# Mutations in a minibinder against ribosomal protein uS8

The site on the small ribosomal subunit protein uS8, from the Patescibacteria group, posed a problem of mixed chemistry. Flexible, positively charged lysine and arginine side chains lay among exposed nonpolar residues, so a binder had to cover greasy surface while accommodating charges that are costly to remove from water.

Target sequence: MTDPLADLLIRIKNAQSSKHKTTLVPYSRLKESLVKILITNNYLTDYQVEGNQAAEKNLNLTLKYVRKQPAVAQIKRISKPGVRHYVNQFNIKKLTIGRGLVIISTSQGMMTAKEARKQRLGGEIICKIN

The starting design was a helical minibinder of 74 residues: SILRAMLAAFRADLDRLKDTASDDELRSLAEDYVIAITLYMVNSGDDSEAAFEEREEVVEEIYEALDEVLEARQ

Predicted starting complex, target first:
């Protein structure tokens, strides 16, 4: 898999299905950026970077459960290798309604659609999380 | 309309699967439809208030239908 964000999302979903308290994911800056957004929006509890230059770094994610159910109910990739989806600053509002959280990759970094709307930014539509 | 046709397709799929699919599978189905509807609206260029309202109504109906099935399982 050459899509590190898809790898992150699959590992979170699999670990939640097995009811694990934590899971390890190979480190990347893109993964860390998404993890921070998930924590801020109460989909994950916390994370730590583990490892050093002598070994591959990992993100150690602390998963979140509400009343014994995974905080992350569904994760859907929107842009995939070979099929990318974009939204301009004028259409971003269409991504901010309804349930869940939509993540956008903008010129100012990865952020939620709600934040992108406030900044009047468009970008690549990455995923939707419920 | 296209959105109402997509809602009807969702309802048919939901009815077909409600007795055999897991909760996660039904949630995944609903999210696939919500995403397809949203991308259709993003790509359509229709900025009218009526189109926006129809999209909101259809998405809410998808989630309401899903919630009814999941609640009936409890």
């Amino acid at each position: 898999m050459t899509d590190p964000l898809a790898d992150l999302l699959i590992r979170i979903k699999n670990a939640q299905s097995s009811k694990h308290k934590t899971t390890l994911v190979p480190y990347s800056r893109l993964k860390e950026s998404l993890v921070k957004i998930l924590i801020t929006n109460n989909y994950l509890t916390d994370y730590q970077v583990e490892g050093n230059q002598a070994a591959e770094k990992n993100l150690n994610l602390t998963l979140k459960y509400v009343r014994k159910q995974p905080a992350v109910a569904q994760i859907k990739r929107i842009s995939k290798p070979g099929v990318r989806h974009y939204v301009n600053q004028f259409n971003i509002k269409k991504l901010t309604i309804g349930r869940g959280l939509v993540i956008i990759s903008t010129s100012q970094g990865m952020m939620t659609a709600k934040e992108a709307r406030k900044q009047r930014l468009g970008g690549e539509i990455i995923c939707k999380i419920n | 309309s296209i959105l109402r046709a997509m809602l009807a397709a969702f309802r048919a799929d939901l009815d077909r699967l409600k007795d055999t699919a897991s909760d996660d599978e039904l949630r995944s189905l609903a999210e696939d439809y919500v995403i397809a509807i949203t991308l259709y609206m993003v790509n359509s260029g229709d900025d009218s208030e009526a189109a926006f309202e129809e999209r909101e109504e259809v998405v809410e109906e998808i989630y309401e239908a899903l919630d009814e099935v999941l609640e009936a399982r409890q």

All structures and effects on binding described here were predicted by computation, and none was measured. Each candidate carried one mutation of the working design, meaning the best design found up to that point.

## Leu39Met

Leu39, in the binder's second helix, rested against target Ile78 and His85. Replacing it with methionine was predicted to be neutral, and leucine stayed. Met39 kept His85 but exchanged Ile78 for target Ile125, apparently trading one nonpolar contact for another of similar value.

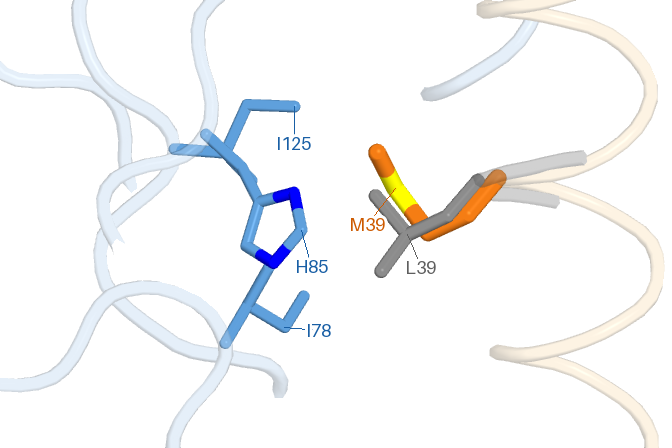
Leu39Met is shown with target Ile78, His85 and Ile125, with the old side chain in gray, the new one in orange and target residues in blue. Each close-up shows one of several predicted models, with close polar atoms joined by dashes; the text follows the consensus of the predictions, so the two can differ.

## Tyr63Lys

In the binder's third helix, Tyr63 lay against target Arg99 and hydrogen-bonded to target Lys128. With lysine here, predicted binding was far weaker, and the candidate was dropped. The complex could not be modelled reliably. A plausible cause was the loss of the ring and its hydroxyl, combined with a new positive charge between basic target residues.

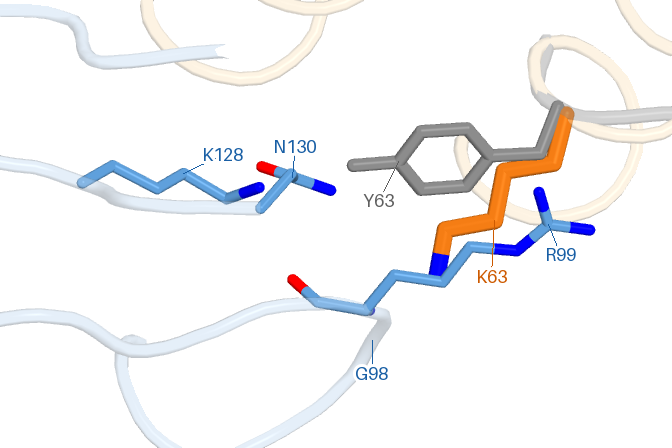
Tyr63Lys is overlaid on the earlier design's pose, with target Gly98, Arg99, Lys128 and Asn130.

## Asp47Glu

Asp47, in a binder loop, formed a salt bridge with target Lys94. Lengthening it to glutamate left predicted affinity about the same, so aspartate was retained. Glu47 lost the bridge and only grazed target Asn91, while binder Arg55 came against Lys94. This particular bridge may therefore have contributed little.

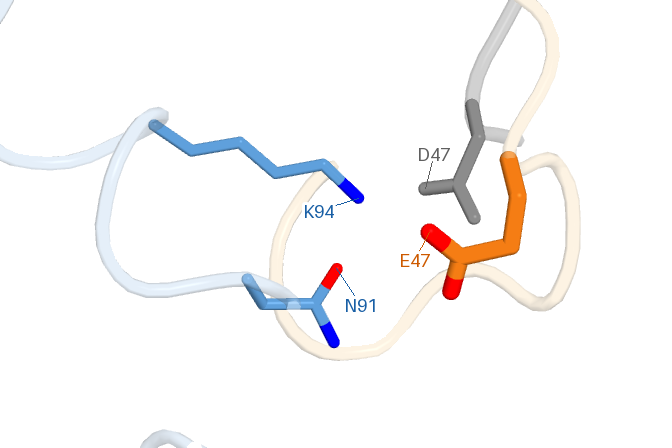
Asp47Glu is shown with target Asn91 and Lys94.

## Met41Asp

Binder Met41, in the second helix, was linked to target Lys94 by a backbone hydrogen bond. The modelled interface improved with aspartate, and this candidate became the working design. Asp41 kept the hydrogen bond and added both packing and a salt bridge with Lys94, although binder Phe52 lost contact with target Lys93. The gain probably came from placing a negative charge beside a lysine that was already held close.

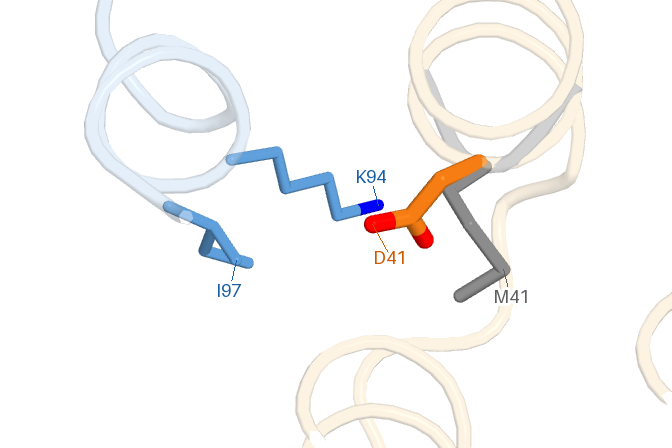
Met41Asp is shown with target Lys94 and Ile97.

## Glu31Lys

Glu31, in the binder's second helix, formed a salt bridge with target Lys128, hydrogen-bonded to target Asn130 and lay against that residue, Gln74 and Lys76. Reversing its charge was predicted to be strongly deleterious, and glutamate was kept. No trustworthy bound arrangement emerged. Lysine presumably turned attraction into repulsion next to the target's own lysines.

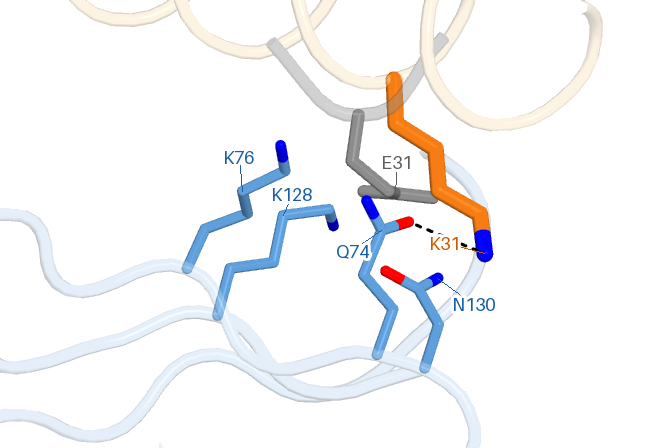
Glu31Lys is shown with target Gln74, Lys76, Lys128 and Asn130.

## Leu39Met in the Asp41 background

Binder Leu39 still touched target Ile78 and His85 when methionine was tried alongside Asp41. Predicted binding was essentially unchanged, and the mutation was not adopted. Met39 again met target His85 and Ile125. Binder Phe52 regained target Lys93 as binder Val42 lost target Val87, suggesting that packing was redistributed without net gain.

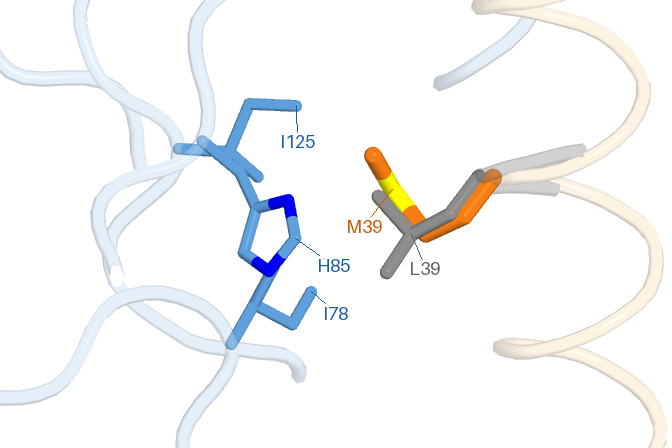
Leu39Met is shown with target Ile78, His85 and Ile125.

## Arg27Glu

Arg27, in the binder's second helix, leaned on target Gln74. Glutamate made no appreciable difference to predicted affinity, and arginine remained. Glu27 touched the same glutamine and formed no salt bridge. Extra negative charge seemed to offer little without a basic partner in reach.

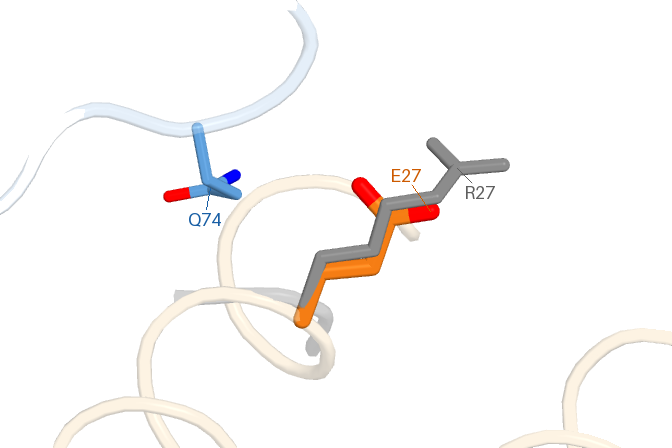
Arg27Glu is shown with target Gln74.

## Asp41Leu

Binder Asp41 engaged target Lys94 through packing, a backbone hydrogen bond and a salt bridge. Predicted affinity decreased with leucine, so aspartate was retained. Leu41 preserved the packing and hydrogen bond but could not pair with the charge. Binder Thr38 also lost target Leu95, while binder Phe52 gained target Lys93 and Lys94. Since methionine and leucine both fell short of aspartate, charge was the likely advantage at this position.

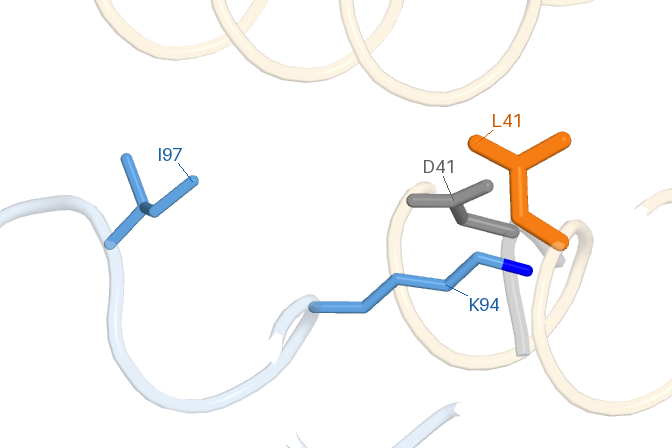
Asp41Leu is shown with target Lys94 and Ile97.

## Ser28Val

Ser28, in the binder's second helix, hydrogen-bonded to target Lys76. The modelled interface deteriorated on mutation to valine, and serine stayed. Val28 only brushed target Gln74. Nearby, binder Asp24 and Arg27 lost their contacts with Gln74, and binder Glu31 no longer lay against Lys76. Replacing a small hydroxyl-bearing residue with a branched nonpolar one appeared to loosen this whole stretch of the interface.

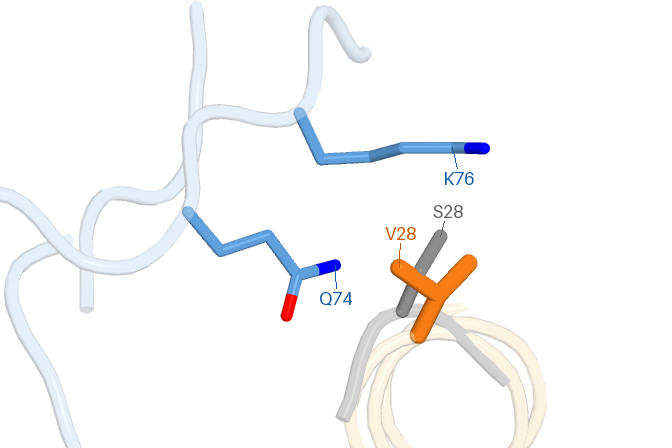
Ser28Val is shown with target Gln74 and Lys76.

## Arg55Gln

Arg55, in the binder's third helix, pressed against target Lys94, bringing their positive charges close. Predicted binding was stronger with glutamine, which joined Asp41 in the working design. Gln55 hydrogen-bonded to the backbone of Lys94 and packed against both that residue and target Ile97. Relief of repulsion, together with the new bond, was the likely explanation.

The binder's loop contacts changed too. Asp46 gained a backbone hydrogen bond to target Lys94, and Asp47 exchanged its salt bridge for contact with target Phe90 and a backbone hydrogen bond to target Lys93. Farther away, binder Arg27 and Glu31 lost touch with target Gln74.

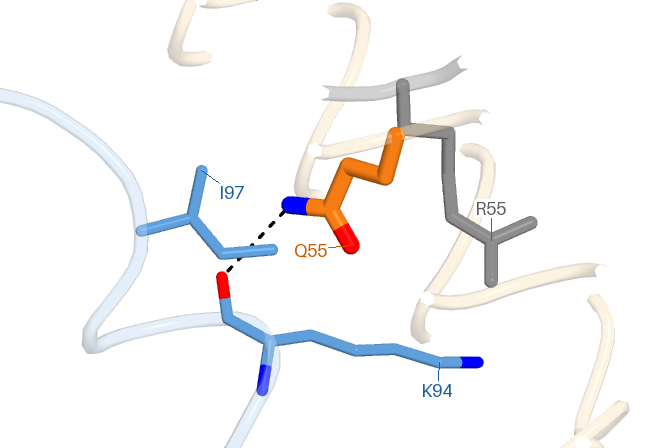
Arg55Gln is shown with target Lys94 and Ile97.

## Asp24Glu

Asp24, early in the binder's second helix, made a backbone hydrogen bond to target Gln74. Glutamate was predicted to be neutral and was not carried forward. Glu24 instead formed a salt bridge with target Lys13, which may simply have offset the lost bond.

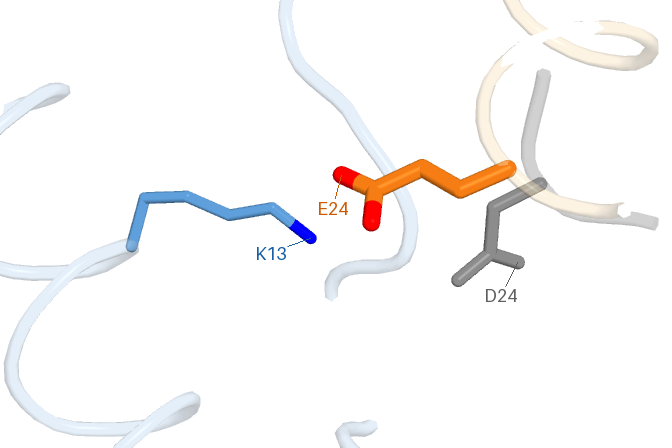
Asp24Glu is shown with target Lys13.

## Phe52Met

Phe52, in the binder's third helix, lay across target Lys93, Lys94 and Ile97. Predicted affinity hardly moved with methionine, and phenylalanine was kept. Met52 still touched Lys93 and Ile97, and binder Arg27 regained target Gln74. However, binder Asp41 lost its salt bridge, and binder Tyr63 lost a hydrogen bond to the backbone of target Arg99. The contacts did not explain why these losses were tolerated.

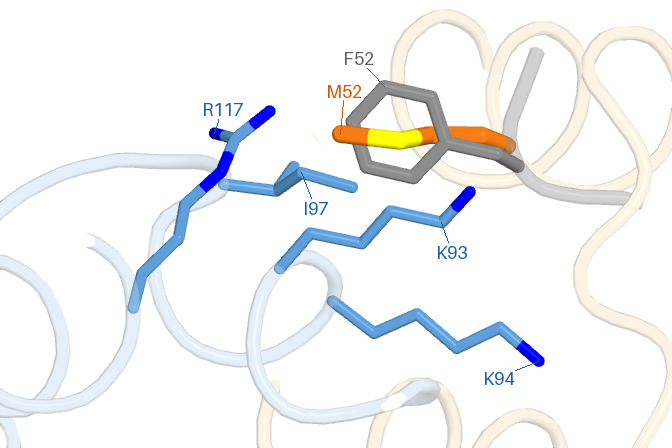
Phe52Met is shown with target Lys93, Lys94, Ile97 and Arg117.

## Asp47Glu in the Met41Asp + Arg55Gln background

Binder Asp47 now touched target Phe90 and made a backbone hydrogen bond to target Lys93. With glutamate, the modelled interface neither improved nor deteriorated, and the working design stood. Glu47 kept Phe90 but lost the hydrogen bond, again suggesting that the exact contacts of this loop residue mattered little.

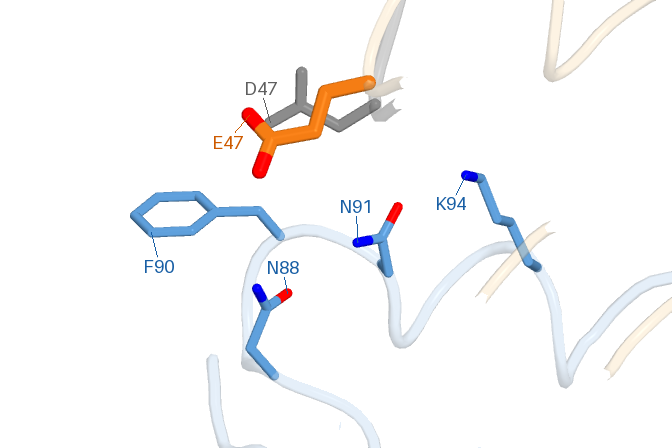
Asp47Glu is shown with target Asn88, Phe90, Asn91 and Lys94.

## Asp24Gln

This candidate removed the charge of binder Asp24, whose contact was the backbone hydrogen bond to target Gln74. Predicted binding stayed level, and aspartate remained. Gln24 hydrogen-bonded to the backbone of target Ala73, while binder Arg27 and Glu31 picked up contacts with Gln74. This end of the helix seemed to allow several comparable polar arrangements.

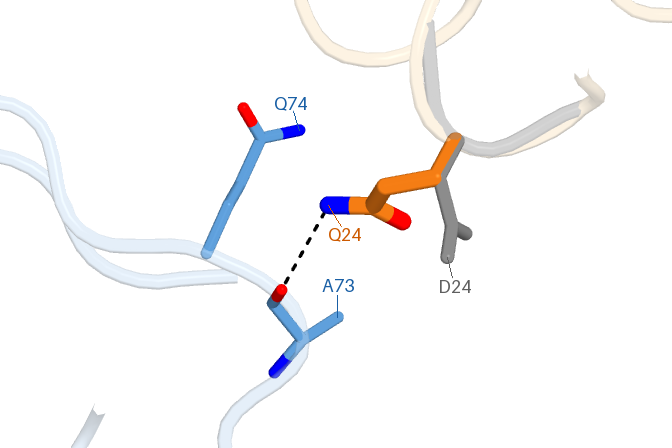
Asp24Gln is shown with target Ala73 and Gln74.

## Glu49Arg

Glu49, in the binder's third helix, made only marginal contact with target Lys93. Predicted affinity decreased sharply with arginine, and the candidate was discarded. The binder could no longer be placed on the target with confidence. So slight a contact did not account for the result, although longer-range repulsion from target Lys93 and Lys94 may have contributed.

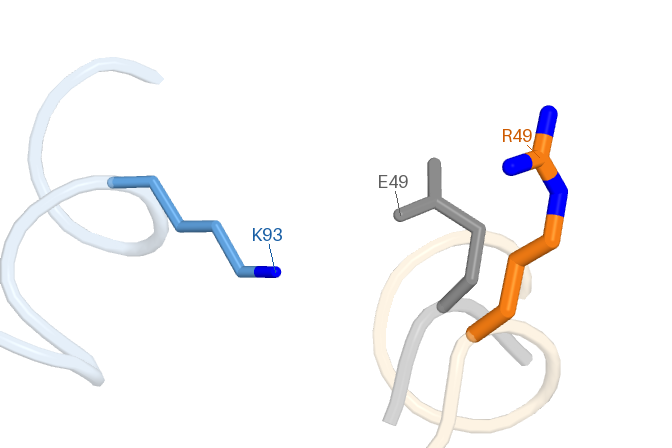
Glu49Arg is overlaid on the earlier design's pose, with target Lys93.

## Ser44Thr

Ser44, late in the binder's second helix, skimmed target Lys94. The change to threonine was predicted to be neutral, and serine was retained. Thr44 made the same glancing contact, so its extra methyl group apparently found nothing useful to cover.

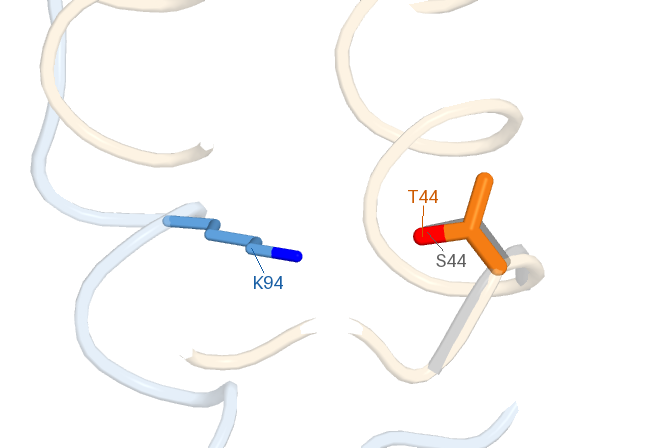
Ser44Thr is shown with target Lys94.

## Glu31Trp

In the working design, binder Glu31 formed a salt bridge with target Lys128 and both touched and hydrogen-bonded to target Asn130. Predicted binding was weaker with tryptophan, so glutamate stayed. Trp31 spread over target Gln74, Ile75, Lys76, Lys128, Ile129 and Asn130, but made neither polar bond.

Binder Ser28 switched its hydrogen bond from target Lys76 to Gln74, binder Asp32 lost its salt bridge with Lys76, and binder Asp24 lost its bond to Gln74. Binder Val42 gained target Leu95. The broader packing probably could not repay the loss of partners for the target's lysines.

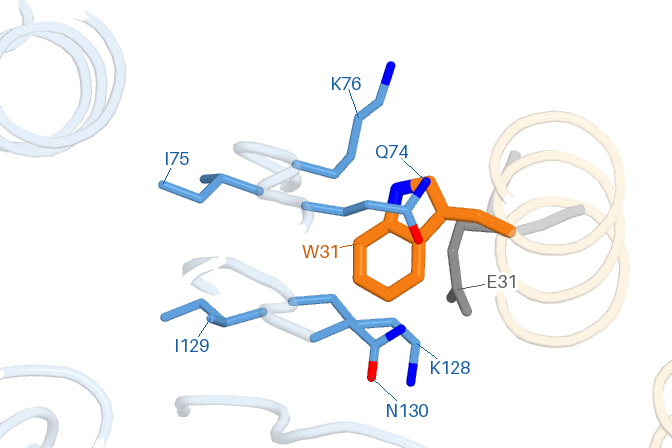
Glu31Trp is shown with target Gln74, Ile75, Lys76, Lys128, Ile129 and Asn130.

## Met41Asp + Arg55Gln

The best design overall carried Met41Asp + Arg55Gln. Its predicted binding was far stronger than that of the starting design, and its interface was modelled with confidence.

Final sequence: SILRAMLAAFRADLDRLKDTASDDELRSLAEDYVIAITLYDVNSGDDSEAAFEEQEEVVEEIYEALDEVLEARQ

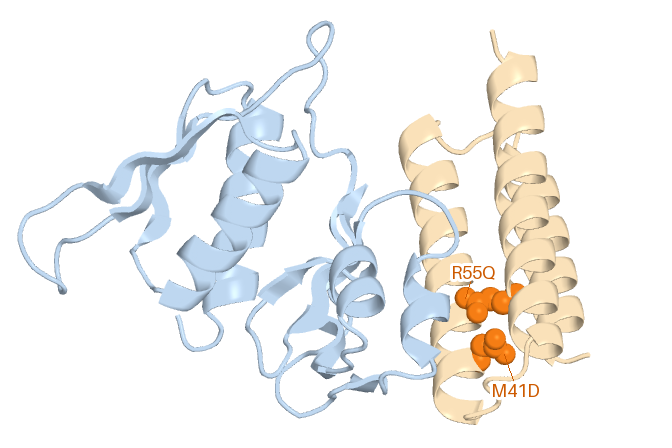
The whole final complex is shown with the target in pale blue, the binder in pale orange and the side chains from Met41Asp + Arg55Gln as orange spheres.

## What the predictions favored

The predictions favored acidic or neutral polar side chains placed directly against the target's basic residues. At target Lys94, this meant an acid at binder position 41 and an uncharged hydrogen-bonding residue at 55. At target Lys76 and Lys128, it meant the small hydroxyl of binder Ser28, the carboxylate of Glu31 and the phenol of Tyr63, whose ring also lay against target Arg99. Binder Asp32 and Asp67 added salt bridges to Lys76 and Arg99, respectively, but were never mutated.

Nonpolar packing completed the modelled interface. Binder Ile35, Thr38, Leu39 and Val42 covered target Ile78, His85, Val87 and Leu95, while binder Phe52 and Val59 met target Ile97. Methionine was tolerated at binder positions 39 and 52 without benefit, as were the polar replacements tried at 24, 27, 44 and 47.

The predictions argued most strongly against new positive charge at binder positions 31, 49 and 63, even where the original residue hardly reached the target. They also disfavored nonpolar side chains in place of the lysine partners at 28, 31 and 41, including one that touched more of the target's surface.